# Mutations in an antibody Fv against a DUF6974 domain-containing protein

The target was a DUF6974 domain-containing protein from Alphaproteobacteria: MASNTGFTNVSVQKFASEGDLALFERNWSEHRELVLRKLGEKGLVGFTAHQVWNQDENLTRMYIFEYESPEAVKACIPVWKELETAIFGGIAMKLTAYRGVTVESWKRD

The starting Fv, numbered sequentially along each chain, was: VH: QVQLVQSGAEVKKPGSSVKVSCKASGGTFINFAIHWVRQAPGQGLEWIGRIDAGDDEINYNQKFKGRATITADKSTSTAYMELSSLRSEDTAVYYCARAKSLLWDILEYWGQGTLVTVSS VL: QIQLTQSPSSLSASVGDRVTITCSASSSIFELYWYQQKPGKAPKAWIYYNEVLVSGVPSRFSGSGSGTDYTLTISSLQPEDFATYYCQQEFDGLVTFGGGTKVEIK

The predicted pose of the binder on its target:
């Protein structure tokens, strides 16, 4: 069964301005509880948000979504389609997504 | 509503160049890459390249490196594709296209196409 | 650069038939997209993420596959489904289309 293989989406978002970043962070803050709950019901198992420090002007954010399987990613697509306008609409940014199946993991206790 | 409007049809002689424009309206130009795709009569789709207007990142199909030049003008929300050293096999409809969503890189918006005819 | 090979290049089938189109990649990929194109028109986005239907695409369409081998299936062919179907992938900023599969209704 392919479903026990973890899957990660890393979204790197570069905002055109501090205003665009602020608007995105407000929209995310307003919707994140609902978004994460709906995604969790369909197989999201982890989320982290990162301020990227080695890019210019502090206008880059990295969002990591961990799913229990590639099937869970697909099950989550309708949630994203429902909410993407509320979160991303009207905001000038470039979003680059990196998606991959987990092939090795390690965590210190 | 997003629209991609392309420049009109062109008839060119072998060895010349053509420059096709693609004006985007109804959206945020710098958020999305503009792709160029051509289709010769009775043939399939062939990707030429893309430009990300936000950071001017450009990628070309290896087949077209050295002949294709893709550019963008942020002030007019217009992308351009220039193809040089034209040959009869470059006769095709040339499309510009971009994604609808920031999350999915599937090309949902397409221009109307520009027929470029290279007469021998 | 990754190459996509579609087969068959064309097919004819009757209304109600199950139709399967394949797309094979020269090396392993994860994300495959499908487009439908009717004569004289620009392509329409049809399926993304291997199996997710674009809004408005009928549920008789499905996509599947992983690694190098992908399929588009029409469970019960309808007259409006005659078209050419293209697969597409992106890797490292480079895009490739398959050669297309023309579906004709008998």
């Amino acid at each position: 069964m392919a479903s026990n293989t973890g899957f990660t989406n890393v979204s790197v978002q570069k905002f055109a301005s501090e205003g665009d970043l602020a608007l995105f962070e407000r929209n995310w803050s307003e919707h994140r509880e609902l978004v994460l709950r709906k995604l969790g019901e369909k197989g999201l198992v982890g989320f982290t948000a990162h301020q990227v420090w080695n890019q210019d002007e502090n206008l880059t954010r990295m969002y990591i979504f961990e799913y229990e399987s590639p099937e869970a990613v697909k099950a989550c697509i309708p949630v994203w389609k429902e909410l993407e306008t509320a979160i991303f609409g009207g905001i000038a940014m470039k979003l680059t997504a990196y998606r991959g199946v987990t092939v090795e993991s390690w965590k210190r206790d | 509503q997003v629209q991609l409007v392309q420049s009109g049809a062109e008839v060119k002689k072998p060895g010349s160049s053509v420059k096709v424009s693609c004006k985007a309206s109804g959206g945020t130009f710098i958020n999305f890459a503009i792709h160029w795709v051509r289709q010769a009569p009775g043939q399939g789709l062939e990707w030429i390249g893309r430009i990300d207007a936000g950071d001017d990142e450009i990628n070309y199909n290896q087949k077209f490196k050295g002949r294709a030049t893709i550019t963008a003008d942020k002030s007019t929300s217009t992308a351009y594709m220039e193809l040089s050293s034209l040959r009869s096999e470059d006769t095709a409809v040339y499309y510009c296209a971009r994604a609808k969503s920031l999350l999915w890189d599937i090309l949902e918006y397409w221009g109307q196409g520009t027929l470029v005819t290279v007469s021998s | 650069q990754i190459q996509l090979t579609q087969s068959p290049s064309s097919l004819s089938a009757s209304v109600g038939d199950r139709v399967t189109i394949t797309c094979s990649a020269s090396s392993s990929i994860f994300e495959l997209y499908w487009y439908q194109q009717k004569p004289g028109k620009a392509p329409k986005a049809w399926i993304y993420y291997n199996e997710v239907l674009v809004s408005g695409v009928p549920s008789r369409f499905s996509g599947s596959g992983s690694g190098t081998d992908y399929t588009l299936t029409i469970s019960s062919l309808q007259p409006e489904d005659f078209a050419t179907y293209y697969c597409q992938q992106e890797f490292d900023g480079l895009v490739t289309f398959g050669g297309g599969t023309k579906v004709e209704i008998k």

All complexes were modelled, and the binding outcomes drawn from them were predictions rather than measurements.

## Light V52Y

Light V52, in CDR-L2, rested against I77 in a target helix. V52Y was a predicted gain for binding, and this mutant became the template for further mutation. The tyrosine kept that contact, reached target K74 and P78, and hydrogen-bonded to the K74 backbone. Its ring and hydroxyl probably exploited helical surface beyond the reach of valine.

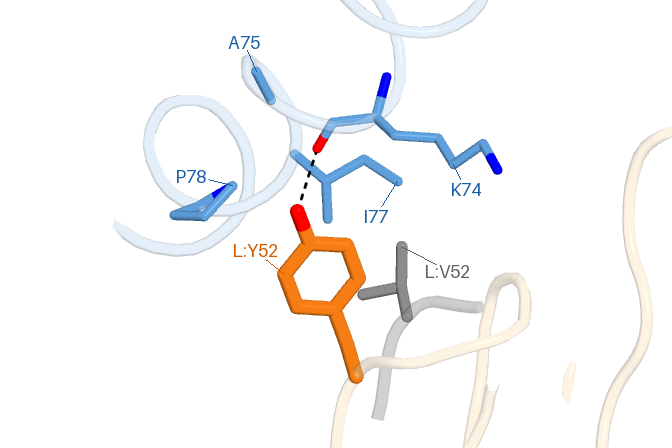
Light V52Y beside target K74, I77 and P78, with the old side chain gray, the new one orange and target residues blue. The close-ups each come from a single predicted structure, whose polar contacts are dashed; the text follows the consensus of the predictions, so the two can differ.

## Heavy N31G

Heavy N31, in CDR-H1, hydrogen-bonded to the backbone of target I91 and M93 and lay against A92 and M93. When N31G was made, predicted binding stayed put, and the template was kept. Glycine only grazed target M93 and K94, suggesting that the asparagine's hydrogen bonds were dispensable here.

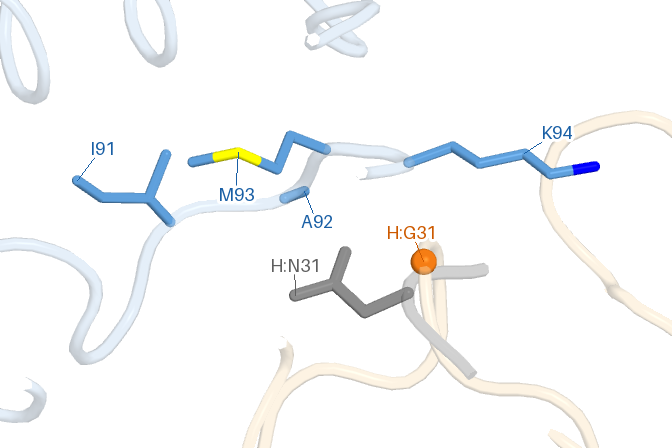
Heavy N31G with target I91, A92, M93 and K94.

## Heavy L102F

Heavy L102, in CDR-H3, contacted target F88 and M93. On assessment, L102F was predicted to perform like the template and was not retained. Phenylalanine added target L95 to these contacts, but leucine apparently covered this hydrophobic patch well enough.

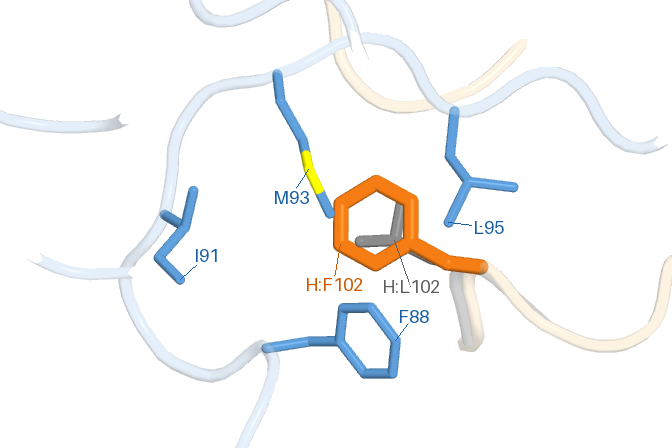
Heavy L102F with target F88, M93 and L95.

## Heavy D55R

Heavy D55, in CDR-H2, lay against target K94 and formed a salt bridge with it. D55R was a large predicted loss for binding and was discarded. Arginine hydrogen-bonded to target T96 and the L95 backbone, but the salt bridge vanished, and heavy N31 lost its packing against target A92 and M93. Placing a positive charge beside the lysine probably cost more than the new bonds returned.

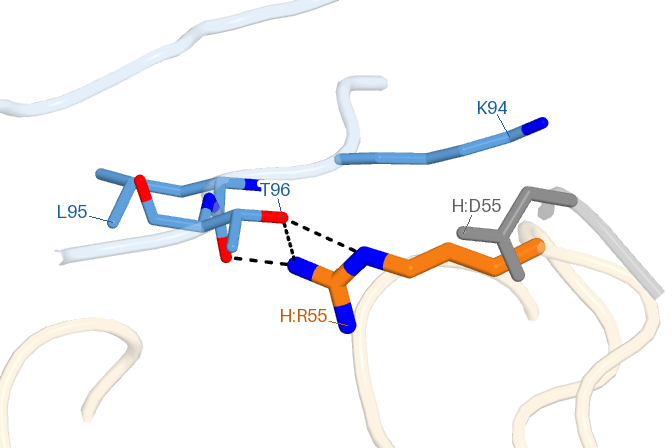
Heavy D55R with target K94, L95 and T96.

## Light Y48W

Light Y48, a framework residue, touched target I77. With Y48W, predicted binding went down, so tyrosine stayed. Tryptophan contacted both target I77 and K81, leaving the decline unexplained by contacts alone.

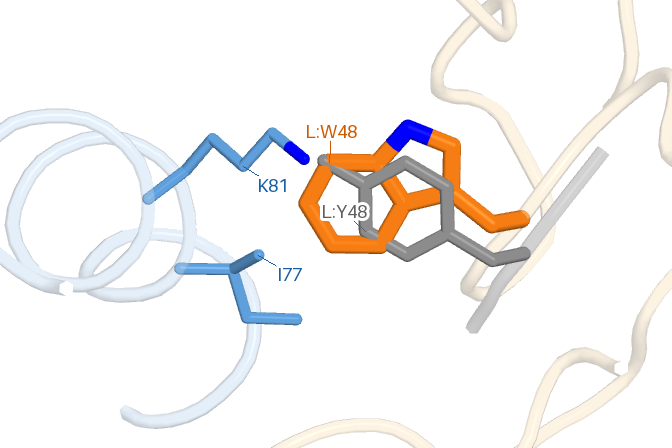
Light Y48W with target I77 and K81.

## Heavy L102V

L102V shortened the heavy-chain leucine that met target F88 and M93. The mutant performed like the template in the prediction and was set aside. Valine kept target F88 and exchanged M93 for L95. Together with L102F, this suggested that the patch accepted hydrophobic side chains of various sizes.

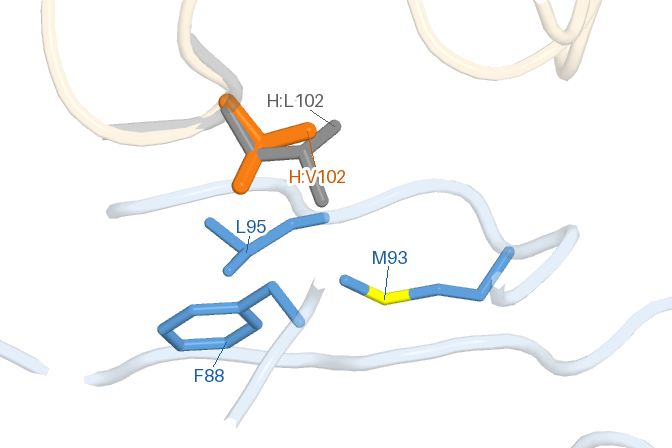
Heavy L102V with target F88, M93 and L95.

## Heavy N31Y

Heavy N31Y put an aromatic ring in place of the amide that bonded to the backbone of target I91 and M93. It was predicted to be binding-neutral and was not carried forward. Tyrosine lay along target A92, M93 and K94, while heavy T28 lost contact with A92. The new packing may have offset the lost interactions.

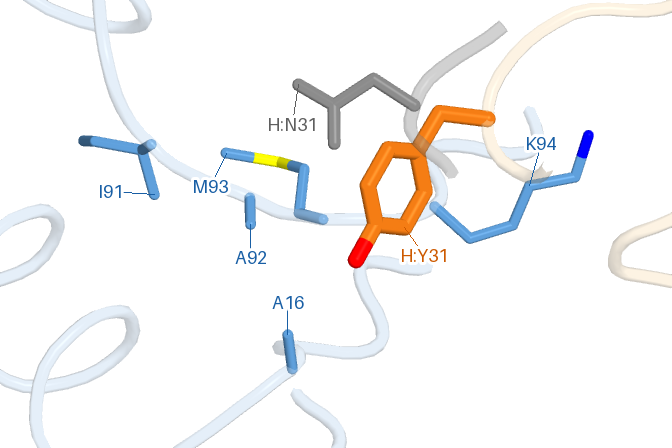
Heavy N31Y with target I91, A92, M93 and K94.

## Light Y48Q

Light Y48Q replaced the ring touching target I77 with a flexible amide. Predicted binding went down, and the template stood. Glutamine lost that contact and only brushed target K81, so it was probably a poor substitute for tyrosine against the nonpolar isoleucine.

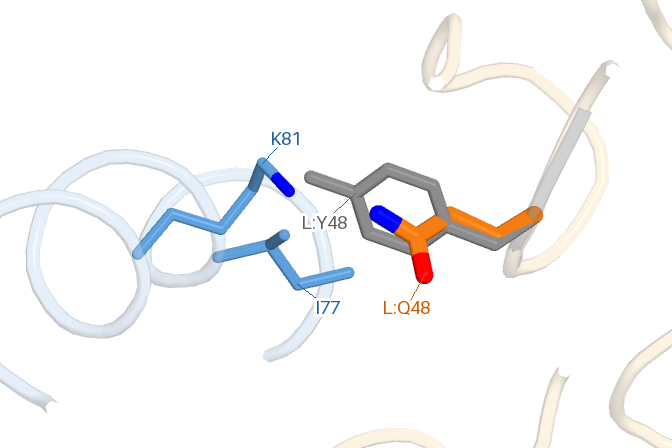
Light Y48Q with target I77 and K81.

## Light Y48N

Light Y48N substituted a shorter amide for the same tyrosine beside target I77. The mutant was predicted to underperform the template and was dropped. Asparagine likewise missed target I77 and scarcely reached K81. Since a larger ring and both amides fared worse, the site seemed to prefer the particular size and shape of tyrosine.

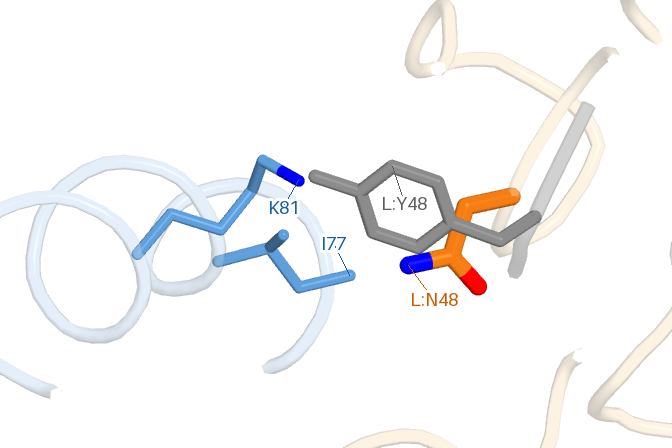
Light Y48N with target I77 and K81.

## Heavy W104D

Heavy W104, in CDR-H3, lay across target I77, W80 and K81. W104D was computed to be binding-neutral, and tryptophan was kept. Aspartate gave up that packing but formed a salt bridge with target K81, while the heavy L102 backbone gained a hydrogen bond to target E84. Polar interactions may thus have compensated for the missing ring.

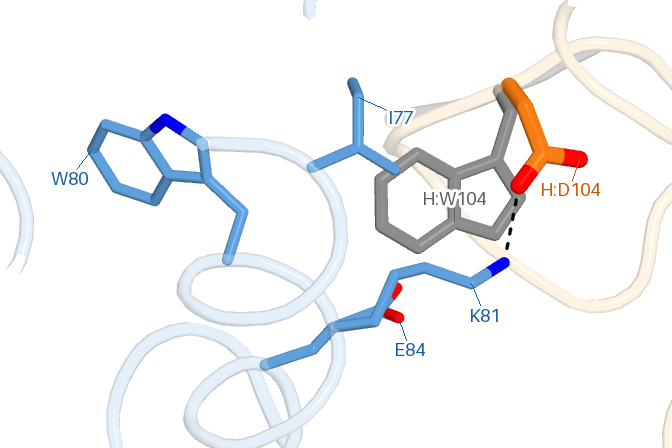
Heavy W104D with target I77, W80, K81 and E84.

## Heavy N31L

Heavy N31L exchanged the asparagine bonded to the target backbone at I91 and M93 for a nonpolar residue of similar size. Predicted binding went down sharply, and the mutation was rejected. Leucine touched target A92, M93 and K94 without hydrogen bonding, and heavy T28 lost target A92. The tolerated tyrosine had done the same, so these changes did not explain the drop. One difference that may have contributed was that heavy L102 also lost contact with target F88.

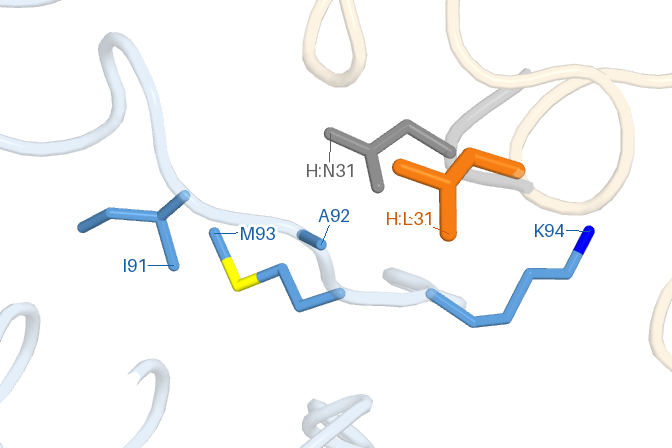
Heavy N31L with target I91, A92, M93 and K94.

## Heavy T28I

Heavy T28, in CDR-H1, touched only A92 in a target loop. On assessment, T28I was predicted to outperform the template and was carried forward alongside light V52Y. Isoleucine spanned target G90, I91 and A92, although heavy N31 lost its packing against target M93. The larger, nonpolar side chain probably buried more of the loop.

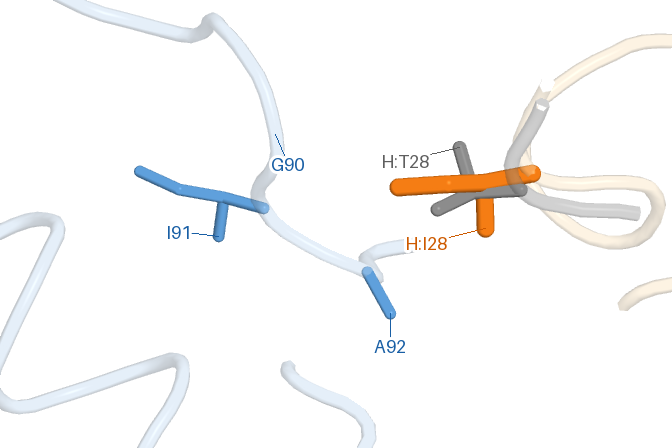
Heavy T28I with target G90, I91 and A92.

## Heavy S101T

Heavy S101, in CDR-H3, hydrogen-bonded to target E84. S101T was binding-neutral in the prediction, so serine remained. Threonine preserved the bond and added packing against the same glutamate, suggesting that its extra methyl group fitted but contributed little.

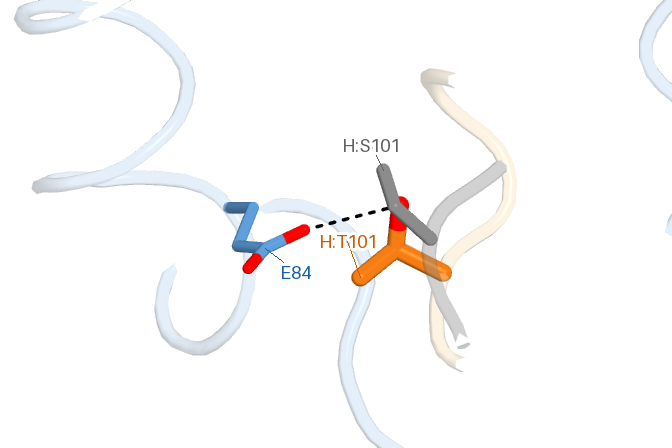
Heavy S101T with target E84.

## Light F30E

Light F30, in CDR-L1, rested on target F7. When F30E was made, predicted binding held steady, and the template was unchanged. Glutamate traded the aromatic contact for a salt bridge with target R99, apparently an even exchange.

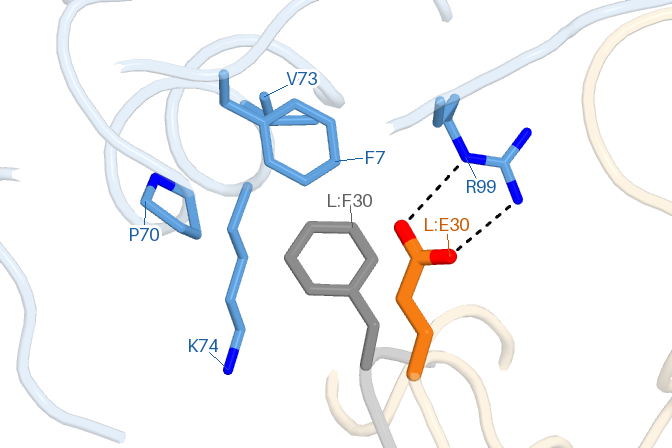
Light F30E with target F7, V73 and R99.

## Heavy G54F

Heavy G54, in CDR-H2, had no lasting contact with the target. G54F was a predicted gain for binding and joined the template. Phenylalanine reached target K14, F15, A16, M93 and K94, and heavy R50 no longer sat near the like-charged target K94. The ring probably helped by covering unused surface across two strand segments, perhaps with some relief of charge repulsion.

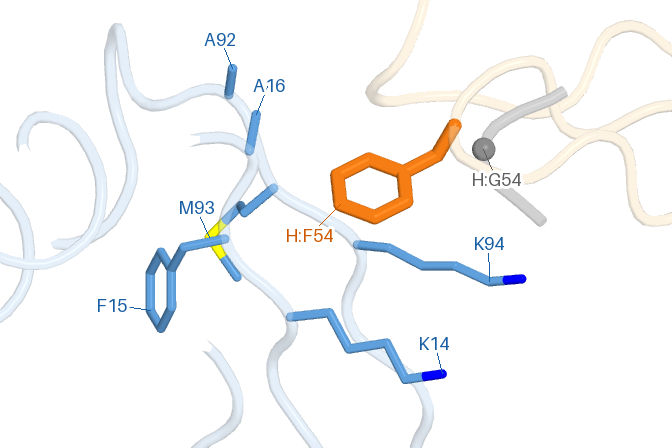
Heavy G54F with target K14, F15, A16, M93 and K94.

## Heavy N31Y

Heavy N31Y was made again, now with heavy I28 and F54 present. The asparagine still bonded to the backbone of target I91 and M93 and touched A92. This mutant was predicted to underperform the template by a wide margin and was discarded. Tyrosine contacted only target A92, and heavy I28 lost target I91 and A92. The ring may have been crowded by the enlarged side chains nearby, which would explain why its earlier neutrality did not carry over.

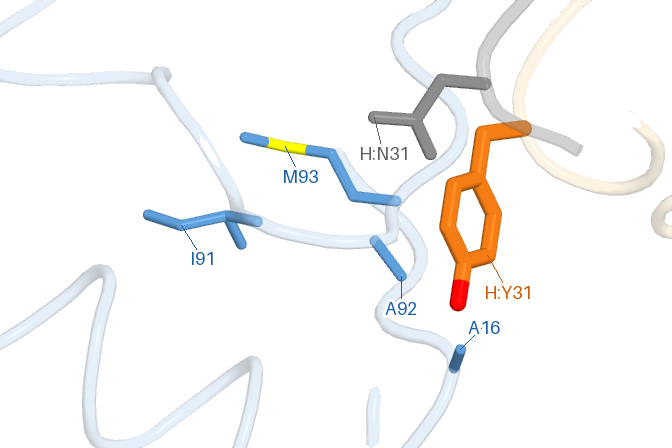
Heavy N31Y with target A16, I91, A92 and M93.

## The retained mutations

The best design carried light V52Y + heavy T28I + heavy G54F. It was predicted to bind far better than the starting Fv, and its interface was modelled with confidence.

Its sequence was: VH: QVQLVQSGAEVKKPGSSVKVSCKASGGIFINFAIHWVRQAPGQGLEWIGRIDAFDDEINYNQKFKGRATITADKSTSTAYMELSSLRSEDTAVYYCARAKSLLWDILEYWGQGTLVTVSS VL: QIQLTQSPSSLSASVGDRVTITCSASSSIFELYWYQQKPGKAPKAWIYYNEYLVSGVPSRFSGSGSGTDYTLTISSLQPEDFATYYCQQEFDGLVTFGGGTKVEIK

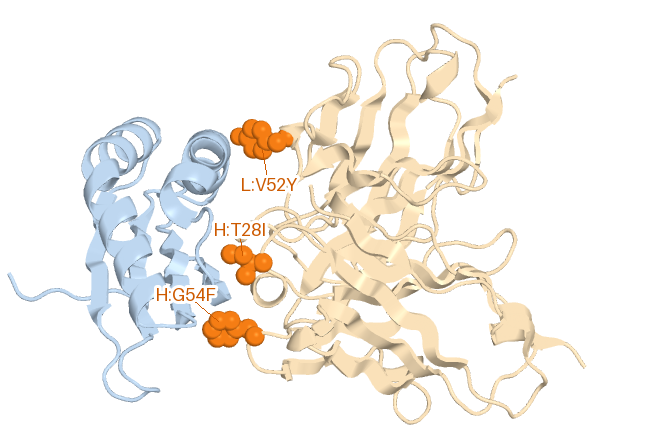
The whole final complex, with the target pale blue, the Fv pale orange and the side chains that differ from the start as orange spheres.

The predictions favored added packing where side chains had been small or absent: tyrosine at light 52 against the target helix bearing K74, I77 and P78, isoleucine at heavy 28 along the target G90–A92 loop, and phenylalanine at heavy 54 over target K14–A16, M93 and K94. They also favored keeping tyrosine at light 48 and an acidic residue at heavy 55, which paired with target K94 alongside heavy D52 and E57. Asparagine, bonded to the target backbone, was the safest choice at heavy 31.

Other positions were more permissive. Heavy 102 accepted leucine, valine or phenylalanine against target F88, and heavy 101 accepted serine or threonine against target E84. Heavy 104 and light 30 could each trade aromatic packing for a salt bridge. The changes to avoid, on these predictions, were arginine at heavy 55, tryptophan or an amide at light 48, leucine at heavy 31, and tyrosine at heavy 31 once heavy I28 and F54 were in place.